The target is a DUF6265 domain-containing protein from Cytophagales.

Target sequence: MLPNILSMKNLCALLFVCISFSSFSQEHDFGWISGRWVGPGFGGTFEEVWSEPDSNGDLMGMFRYFDSEGKVQFYEFWILNETGLKLRHFNDDFTAWEEKAEFIDFSMIESSKNKITLKGLTYELIAADEVEIHLDMKHGEEVKTEVFRLKKQE

Starting minibinder sequence: MELVEEMKRLAKELEKTDDPEERKRLAEALIELIEEFGEKHPKAKPYFYRVLMKFFYAINGSKSGSDDEEYYQDALIELLDFVEYFKEGVQ

Predicted starting complex, target first:
Amino acid sequence: MLPNILSMKNLCALLFVCISFSSFSQEHDFGWISGRWVGPGFGGTFEEVWSEPDSNGDLMGMFRYFDSEGKVQFYEFWILNETGLKLRHFNDDFTAWEEKAEFIDFSMIESSKNKITLKGLTYELIAADEVEIHLDMKHGEEVKTEVFRLKKQE
Amino acid sequence: MELVEEMKRLAKELEKTDDPEERKRLAEALIELIEEFGEKHPKAKPYFYRVLMKFFYAINGSKSGSDDEEYYQDALIELLDFVEYFKEGVQ
């Protein structure tokens, strides 16, 4: 009686193929967002500064919001890695909004060559020097998406 | 003026409310009033943005923790201070 060797070989090959498909997921490449970006938002001005990637491809960034008179209203500092974007907010006197062990977390959904999709926050490069940011603001049953367009600076 | 008085009324009610569902409903109503105020007074929008964000974080919670009370308290303090300033400046 011959063993079902062909079935075992096919099972191993099928499993190997499935693992290979999982291994071909797009690598996170956040380098396109590096630089300083400025644009209008909520009647004031957004400024974002993104670092070059580190050896793991992770970035850090910072943000400040200017009112219509050019005064800074608050700051943010964040890290971006494959799990998402984590940020903390600071008043203009540098006191934090969040407690020592707390932060705001935008979990990663997916990323591609020109787009980072986080839960409730999306960055998309829409031109060589322009990023479009979508921020979901849900209250009640309605989701409002705010759209900001920032231009890359020198 | 009526919008400013309504924001003040709801903010003071939120200060006194202990029920989490009522606090969430009051904060959602305040967000809508703040947005309406900003449409009627575009120069005020940048000064309300931080208050709006703090209410949004309070309603949806911190992703890393559970202490929403600080966001509520900060948002309420800042809103009431601005409402009093705006009310005095209008008169």
């Amino acid at each position: 009686m011959l063993p079902n060797i062909l079935s075992m070989k096919n099972l191993c090959a099928l499993l190997f193929v499935c693992i290979s498909f999982s291994s071909f997921s797009q690598e996170h490449d956040f380098g396109w967002i590096s630089g300083r970006w400025v644009g209008p938002g909520f009647g004031g001005t957004f400024e974002e500064v993104w670092s070059e990637p580190d050896s793991n491809g992770d970035l850090m960034g910072m943000f400040r919001y200017f009112d219509s008179e050019g005064k800074v209203q608050f700051y943010e500092f964040w890290i971006l890695n494959e799990t998402g974007l984590k940020l903390r907010h600071f008043n203009d006197d540098f006191t934090a909004w969040e407690e020592k062990a707390e932060f705001i977390d935008f979990s990663m959904i997916e990323s591609s060559k020109n787009k980072i999709t986080l839960k409730g926050l999306t960055y998309e490069l829409i031109a060589a020097d322009e990023v479009e940011i979508h921020l979901d603001m849900k209250h009640g049953e309605e989701v409002k998406t705010e759209v900001f367009r920032l231009k890359k600076q020198e | 003026m009526e919008l400013v008085e309504e924001m003040k009324r709801l903010a003071k009610e939120l200060e006194k409310t202990d029920d989490p569902e009522e606090r969430k409903r009051l904060a959602e109503a305040l967000i809508e009033l703040i947005e309406e105020f900003g449409e009627k007074h575009p120069k005020a929008k940048p000064y309300f943005y931080r208050v709006l964000m703090k209410f949004f974080y309070a309603i949806n919670g911190s992703k890393s923790g559970s202490d929403d009370e600080e966001y509520y308290q900060d948002a309420l303090i800042e809103l009431l201070d601005f409402v009093e300033y705006f009310k005095e400046g209008v008169q």

All structures and outcomes here are computed predictions of the interface, and none is a laboratory measurement.

The first step gives the binder serine in place of Glu32, threonine in place of Pro46 and serine in place of Glu70. Pro46 lies against target Gly43, Gly44, Tyr65 and Asp67, while the glutamates touch target His139 and Glu99, respectively, and each sits near a like charge. Predicted binding is essentially unchanged, so the starting design remains the incumbent. Thr46 loses Gly44 but hydrogen-bonds to target Tyr65 and the backbones of Phe42 and Ser68, and the serines make little contact. Gains and losses may cancel.

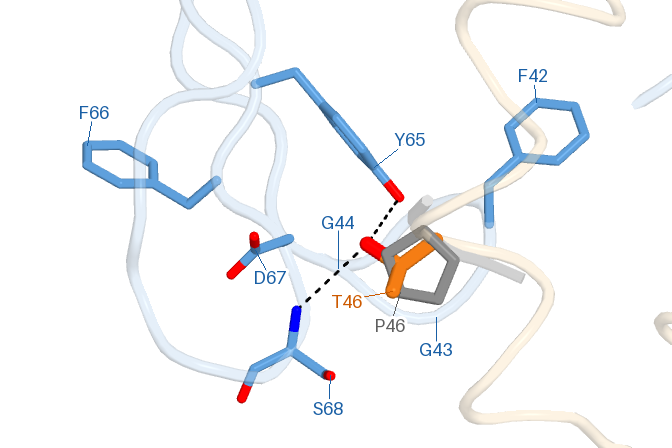
Threonine (orange) in place of binder Pro46 (gray), with target residues in blue, including Phe42, Tyr65, Asp67 and Ser68. These views use one predicted model apiece and draw its polar contacts as dashes; a bond that most other predictions lack is treated as absent in the text.

The next step combines phenylalanine in place of Tyr49, methionine in place of Leu52 and isoleucine in place of Ser64. Tyr49, on the binder's third helix, sits among target Phe42, Phe46, Tyr65 and Phe74. Leu52 touches target Phe42 and Met137, and Ser64, in a loop, hydrogen-bonds to the backbone of target Phe103. The variant comes out ahead in the prediction and becomes the incumbent. Phe49 keeps the same aromatic neighbors, Met52 rests on Phe42, and Ile64 pairs backbone to backbone with Phe103 while reaching target Asp105. Shedding a hydroxyl may suit the aromatic cluster, but no single substitution can be credited.

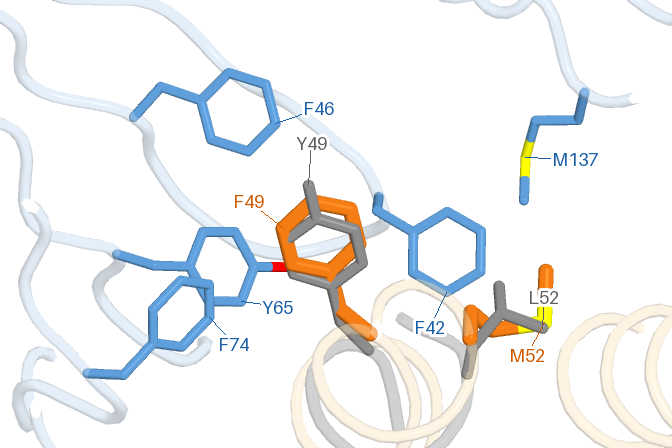
Phenylalanine in place of binder Tyr49 and methionine in place of Leu52, with target Phe42, Phe46, Tyr65, Phe74 and Met137.

Methionine is then tried in place of Glu70, which lies on the binder's fourth helix near target Glu99 and Glu102. Predicted binding is about the same, and the incumbent stays. Met70 removes the pairing of like charges and leans on target Trp97 and Glu98, but contacts elsewhere lapse, including that of binder Tyr57 with target Phe106. The repulsion may cost little to begin with.

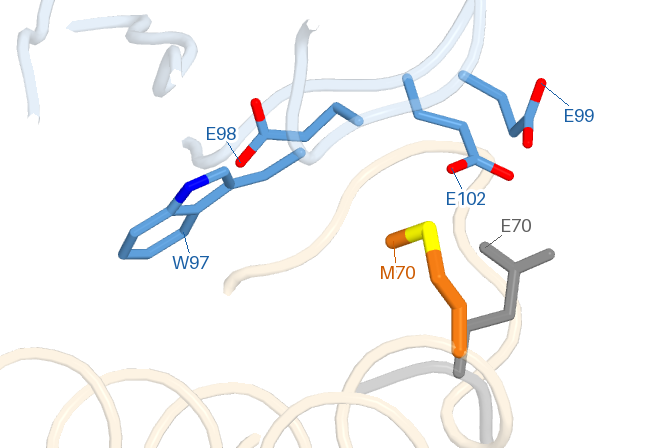
Methionine in place of binder Glu70, near target Trp97, Glu98, Glu99 and Glu102.

Another step puts leucine in place of binder Lys54, which lies against target Trp97. Predicted binding is reduced, and the lysine is kept. Leucine still touches the tryptophan, but binder Arg50 loses its hydrogen bond to the backbone of target Gln73. A long, positively charged side chain may suit this aromatic ring and its acidic neighbors better than a branched, neutral one.

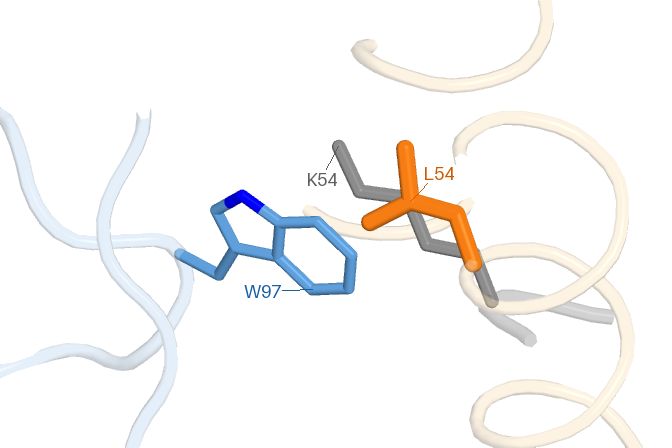
Leucine in place of binder Lys54, beside target Trp97.

On the binder's second helix, tyrosine goes in place of Glu35, which forms a salt bridge with target Lys144 but also sits close to Glu146. Predicted binding is improved, and Tyr35 joins the incumbent. Its ring lies against target Phe42, Lys144 and Glu146, with a hydrogen bond to the last of these. Added packing and the exchange of a repulsion for a hydrogen bond probably outweigh the lost salt bridge.

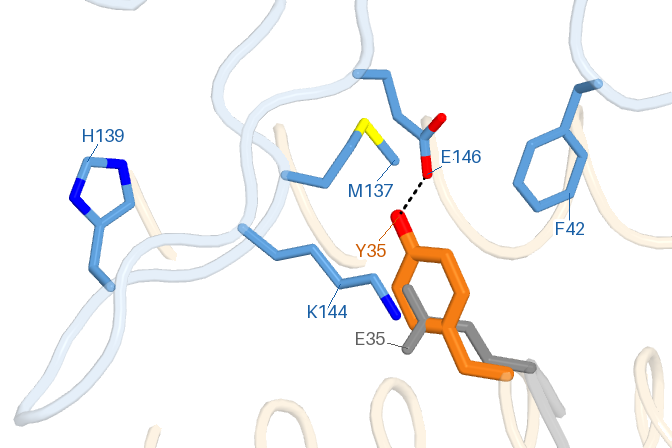
Tyrosine in place of binder Glu35, with target Phe42, Lys144 and Glu146.

The third helix next receives valine in place of Pro46, histidine in place of Phe49 and tyrosine in place of Phe56. Pro46 covers the patch around target Gly43, Phe49 occupies the aromatic cluster, and Phe56 touches target Phe106, Leu135, Asp136 and Met137. This design comes out far behind in the prediction and is dropped. It cannot be placed on the target with confidence, so its contacts are unknown. Polar groups at two largely nonpolar sites are a plausible cause, though losing the proline may also matter.

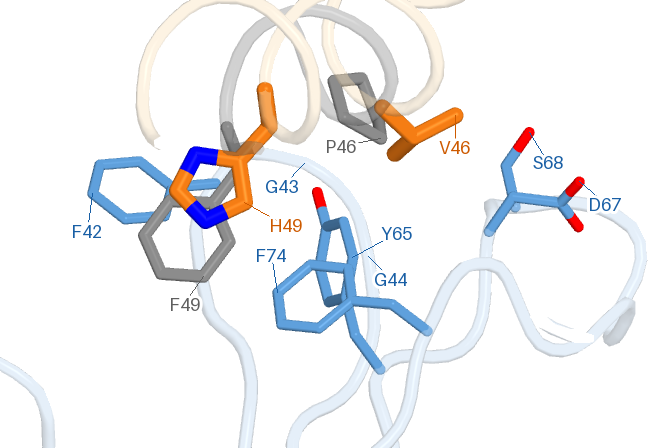
Valine in place of binder Pro46 and histidine in place of Phe49, with target Phe42, Gly43, Tyr65 and Phe74.

The following step tests tyrosine in place of binder Arg50. The arginine rests against target Phe74 and Trp97 and hydrogen-bonds to Asn91 and the backbone of Gln73. Predicted binding is sharply reduced, so Arg50 stays. Tyrosine retains the aromatic neighbors and a bond to Asn91, but loses the backbone bond, and binder Tyr35 and Pro46 part from target Phe42 and Tyr65, respectively. A rigid, neutral ring apparently cannot reproduce arginine's charge and bonding geometry.

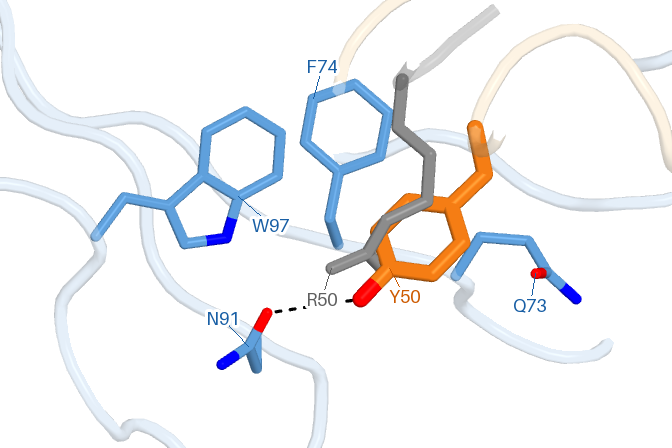
Tyrosine in place of binder Arg50, among target Gln73, Phe74, Asn91 and Trp97.

Leucine in place of Tyr35, histidine in place of Lys45 and alanine in place of Glu70 are then tried together. Tyr35 spans target Phe42, Lys144 and Glu146, Lys45 also touches Phe42, and Glu70 faces the target's acidic loop. The combination comes out far behind in the prediction and is discarded. Leu35 and His45 touch only Phe42, Ala70 has no lasting contact, and binder Arg50 loses its bond to target Asn91. Giving up the tyrosine's interactions is a likely contributor, although this step does not isolate it.

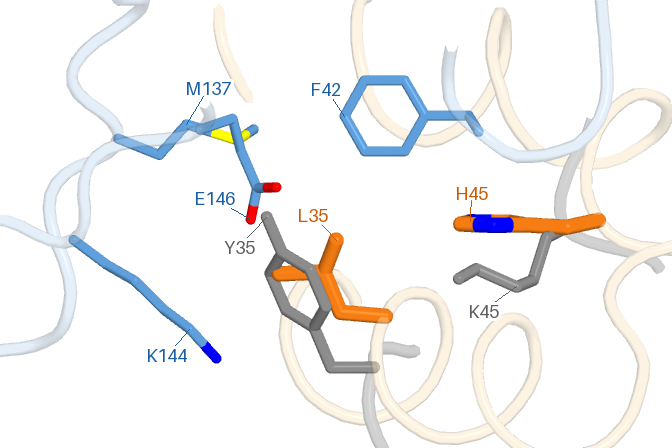
Leucine in place of binder Tyr35 and histidine in place of Lys45, near target Phe42, Lys144 and Glu146.

Asparagine is introduced in place of binder Tyr47, which hydrogen-bonds to target Asp67 and touches Gln73. Predicted binding is effectively unchanged, and the incumbent keeps its tyrosine. Asn47 only grazes Gln73, which suggests that the tyrosine's contacts contribute little.

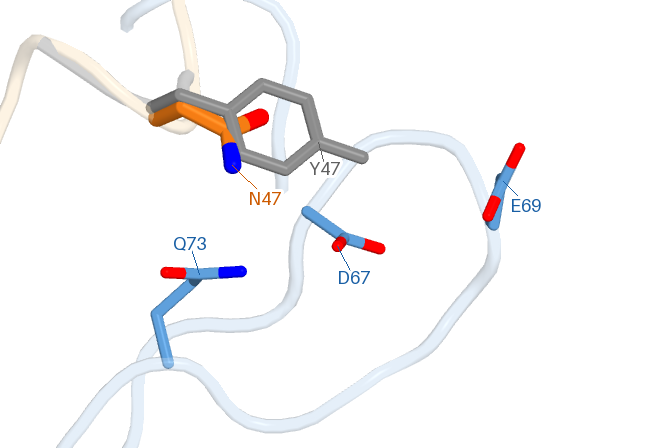
Asparagine in place of binder Tyr47, near target Asp67, Glu69 and Gln73.

The next substitution is valine in place of binder Phe56, whose ring touches target Phe106, Leu135, Asp136 and Met137. It comes out ahead in the prediction and is carried forward. Val56 touches only Met137, while binder Phe49 now reaches target Leu135. The smaller side chain may let the helix settle more closely, so that fewer contacts at one position allow a better overall fit.

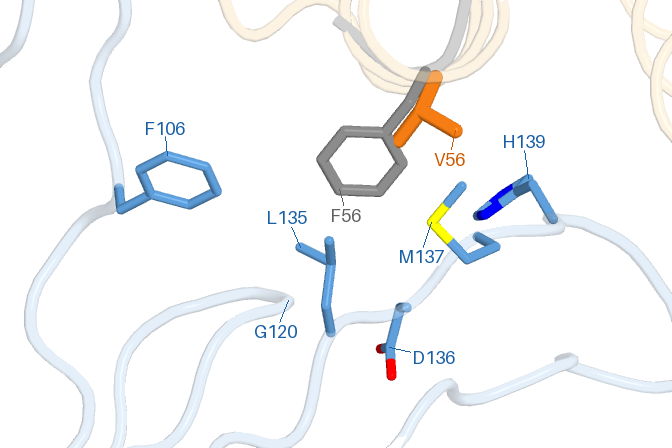
Valine in place of binder Phe56, with target Phe106, Leu135, Asp136 and Met137.

In the binder's loop, arginine goes in place of Ser62, which touches target Ile104 and pairs backbone to backbone with Asp105. Predicted binding holds about level, and the serine remains. Arg62 preserves both interactions, reaches target Phe106 and Lys119, and hydrogen-bonds to the latter's backbone. Binder Phe49 loses target Leu135, however, which may offset these additions.

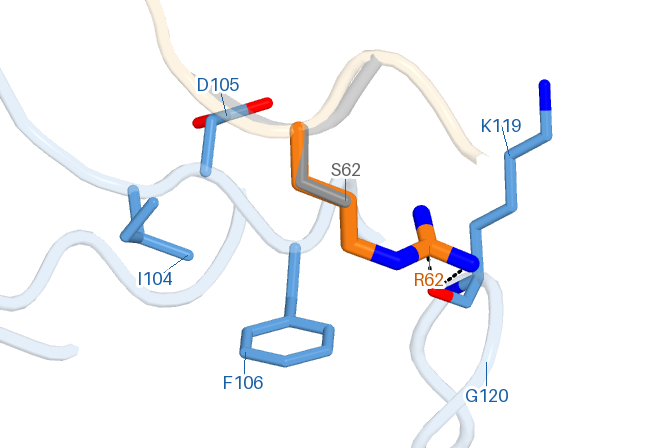
Arginine in place of binder Ser62, with target Ile104, Asp105, Phe106 and Lys119.

A further step puts methionine in place of binder Arg50, the residue that bonds to target Gln73 and Asn91 while lying against Phe74 and Trp97. Predicted binding is greatly reduced, and the substitution is rejected. Methionine keeps the aromatic contacts but forms neither hydrogen bond. Taken with the tyrosine variant, this suggests that packing alone is insufficient and that the positive charge, the bond to the Gln73 backbone, or both are important.

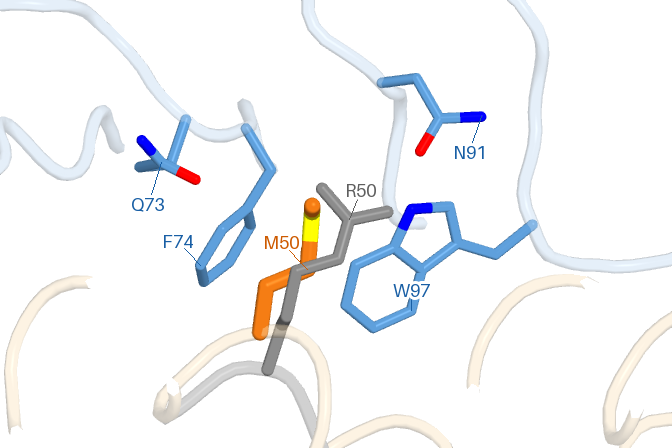
Methionine in place of binder Arg50, among target Gln73, Phe74, Asn91 and Trp97.

The binder then takes glutamine in place of Glu6, serine in place of Pro46 and valine in place of its own Asp67. Of the old residues, only Pro46 consistently touches the target, at Gly43, Gly44, Tyr65 and Asp67. The variant comes out far behind in the prediction, leaving the incumbent as it is. Ser46 hydrogen-bonds to the backbones of target Phe42 and Ser68 but loses Gly44, and the other new residues make no stable contact. Binder Tyr47 loses target Asp67 and Gln73, and binder Phe49 loses Leu135. Position 46 is the likeliest cause.

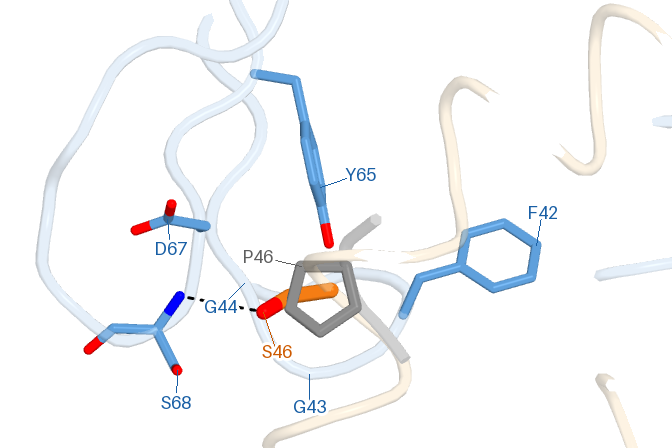
Serine in place of binder Pro46, with target Phe42, Gly43, Gly44, Tyr65, Asp67 and Ser68.

Serine in place of binder Pro46 is also tested alone, on the same patch around target Gly43 and Tyr65. Predicted binding is again strongly reduced, and the proline stays. Ser46 makes the same contacts as before, with the same losses at binder Tyr47 and Phe49, so this substitution suffices for a large drop. Proline may fill the patch and steady the helix better than serine can. Threonine, tolerated earlier alongside other substitutions, also loses Gly44, but may compensate through its methyl group and its bond to Tyr65.

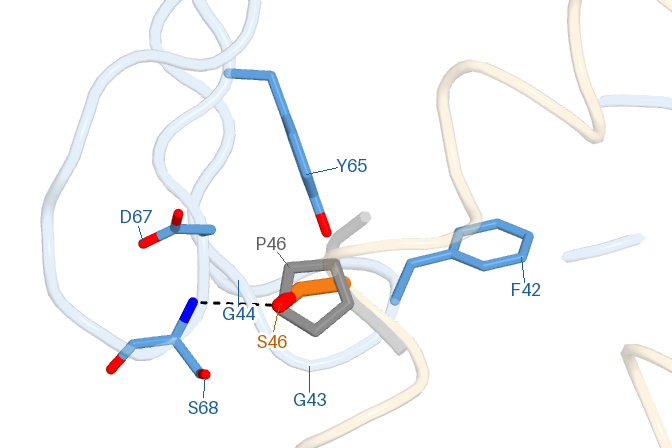
Serine alone in place of binder Pro46, beside target Gly43, Gly44, Tyr65 and Asp67.

Aspartate is tried in place of Glu28, a residue on the binder's second helix that touches target Lys138 and His139 and hydrogen-bonds to the His139 backbone. The design comes out far behind in the prediction and is set aside. Asp28 forms a salt bridge with Lys138 and touches target Gly140 and Glu141, but loses His139, while binder Tyr35 leaves target Lys144 and Glu146. The shorter side chain seems to shift how the helix meets this loop, despite carrying the same charge.

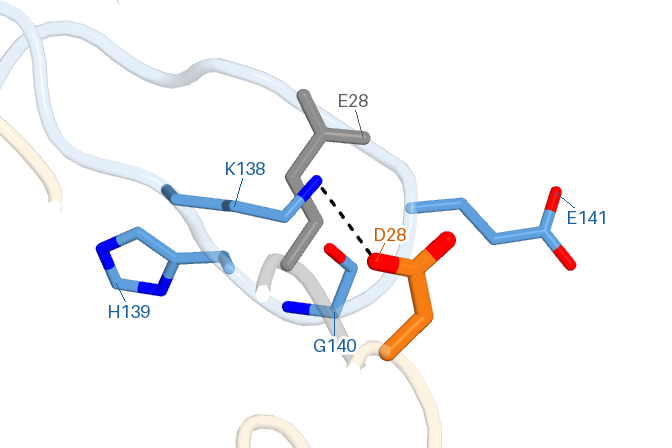
Aspartate in place of binder Glu28, with target Lys138, His139, Gly140 and Glu141.

On the binder's fourth helix, methionine goes in place of Tyr71, which touches target Trp97, Glu98 and Ile104 and hydrogen-bonds to Glu98. Predicted binding is about unchanged, and the incumbent stands. Met71 merely brushes Ile104, while binder Asn60 gains a hydrogen bond to target His139. Either that bond compensates or the tyrosine contributes less than its contacts suggest.

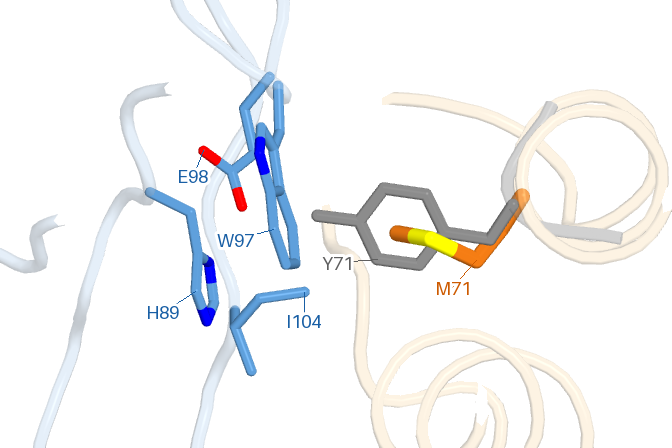
Methionine in place of binder Tyr71, near target His89, Trp97, Glu98 and Ile104.

The best design overall carries Tyr35, Phe49, Met52, Val56 and Ile64. Its interface is modelled with confidence, and its predicted binding is greatly improved over the starting design.

Final sequence: MELVEEMKRLAKELEKTDDPEERKRLAEALIELIYEFGEKHPKAKPYFFRVMMKFVYAINGSKIGSDDEEYYQDALIELLDFVEYFKEGVQ

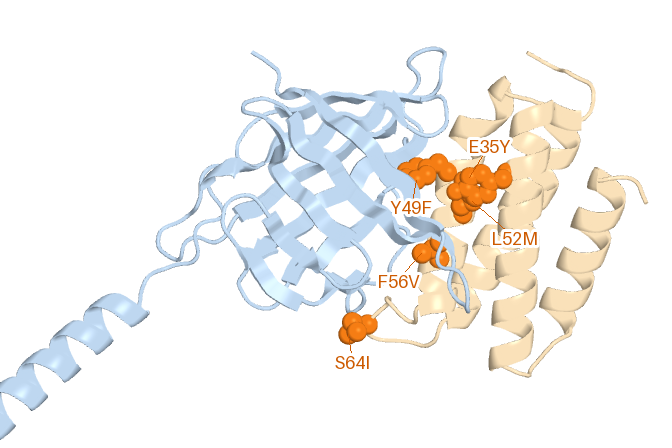
The final complex, with the target in pale blue, the binder in pale orange and the side chains that differ from the start as orange spheres.

For this target, the predictions favor a binder whose third helix lays nonpolar side chains across the exposed strands. The best design sets Phe49 among target Phe42, Phe46, Tyr65 and Phe74, and Met52 and Met53 against target Met137, with valine preferred to the bulkier phenylalanine at binder position 56. Proline suits binder position 46, over target Gly43 and Gly44. Binder position 50 favors arginine, which combines aromatic packing with hydrogen bonds to target Gln73 and Asn91, and position 54 favors lysine against target Trp97. On the binder's second helix, Glu28 reaches the target's His139 backbone and Tyr35 spans target Phe42, Lys144 and Glu146. The binder's loop adds backbone pairing with target Phe103 and Asp105.

Binder positions 47, 62, 70 and 71 appear tolerant of the single substitutions tried. The predictions argue against serine at binder position 46, tyrosine or methionine at 50, leucine at 54 and aspartate at 28. Histidine at 49 and leucine at 35 are also suspect, though each is tested only in combination.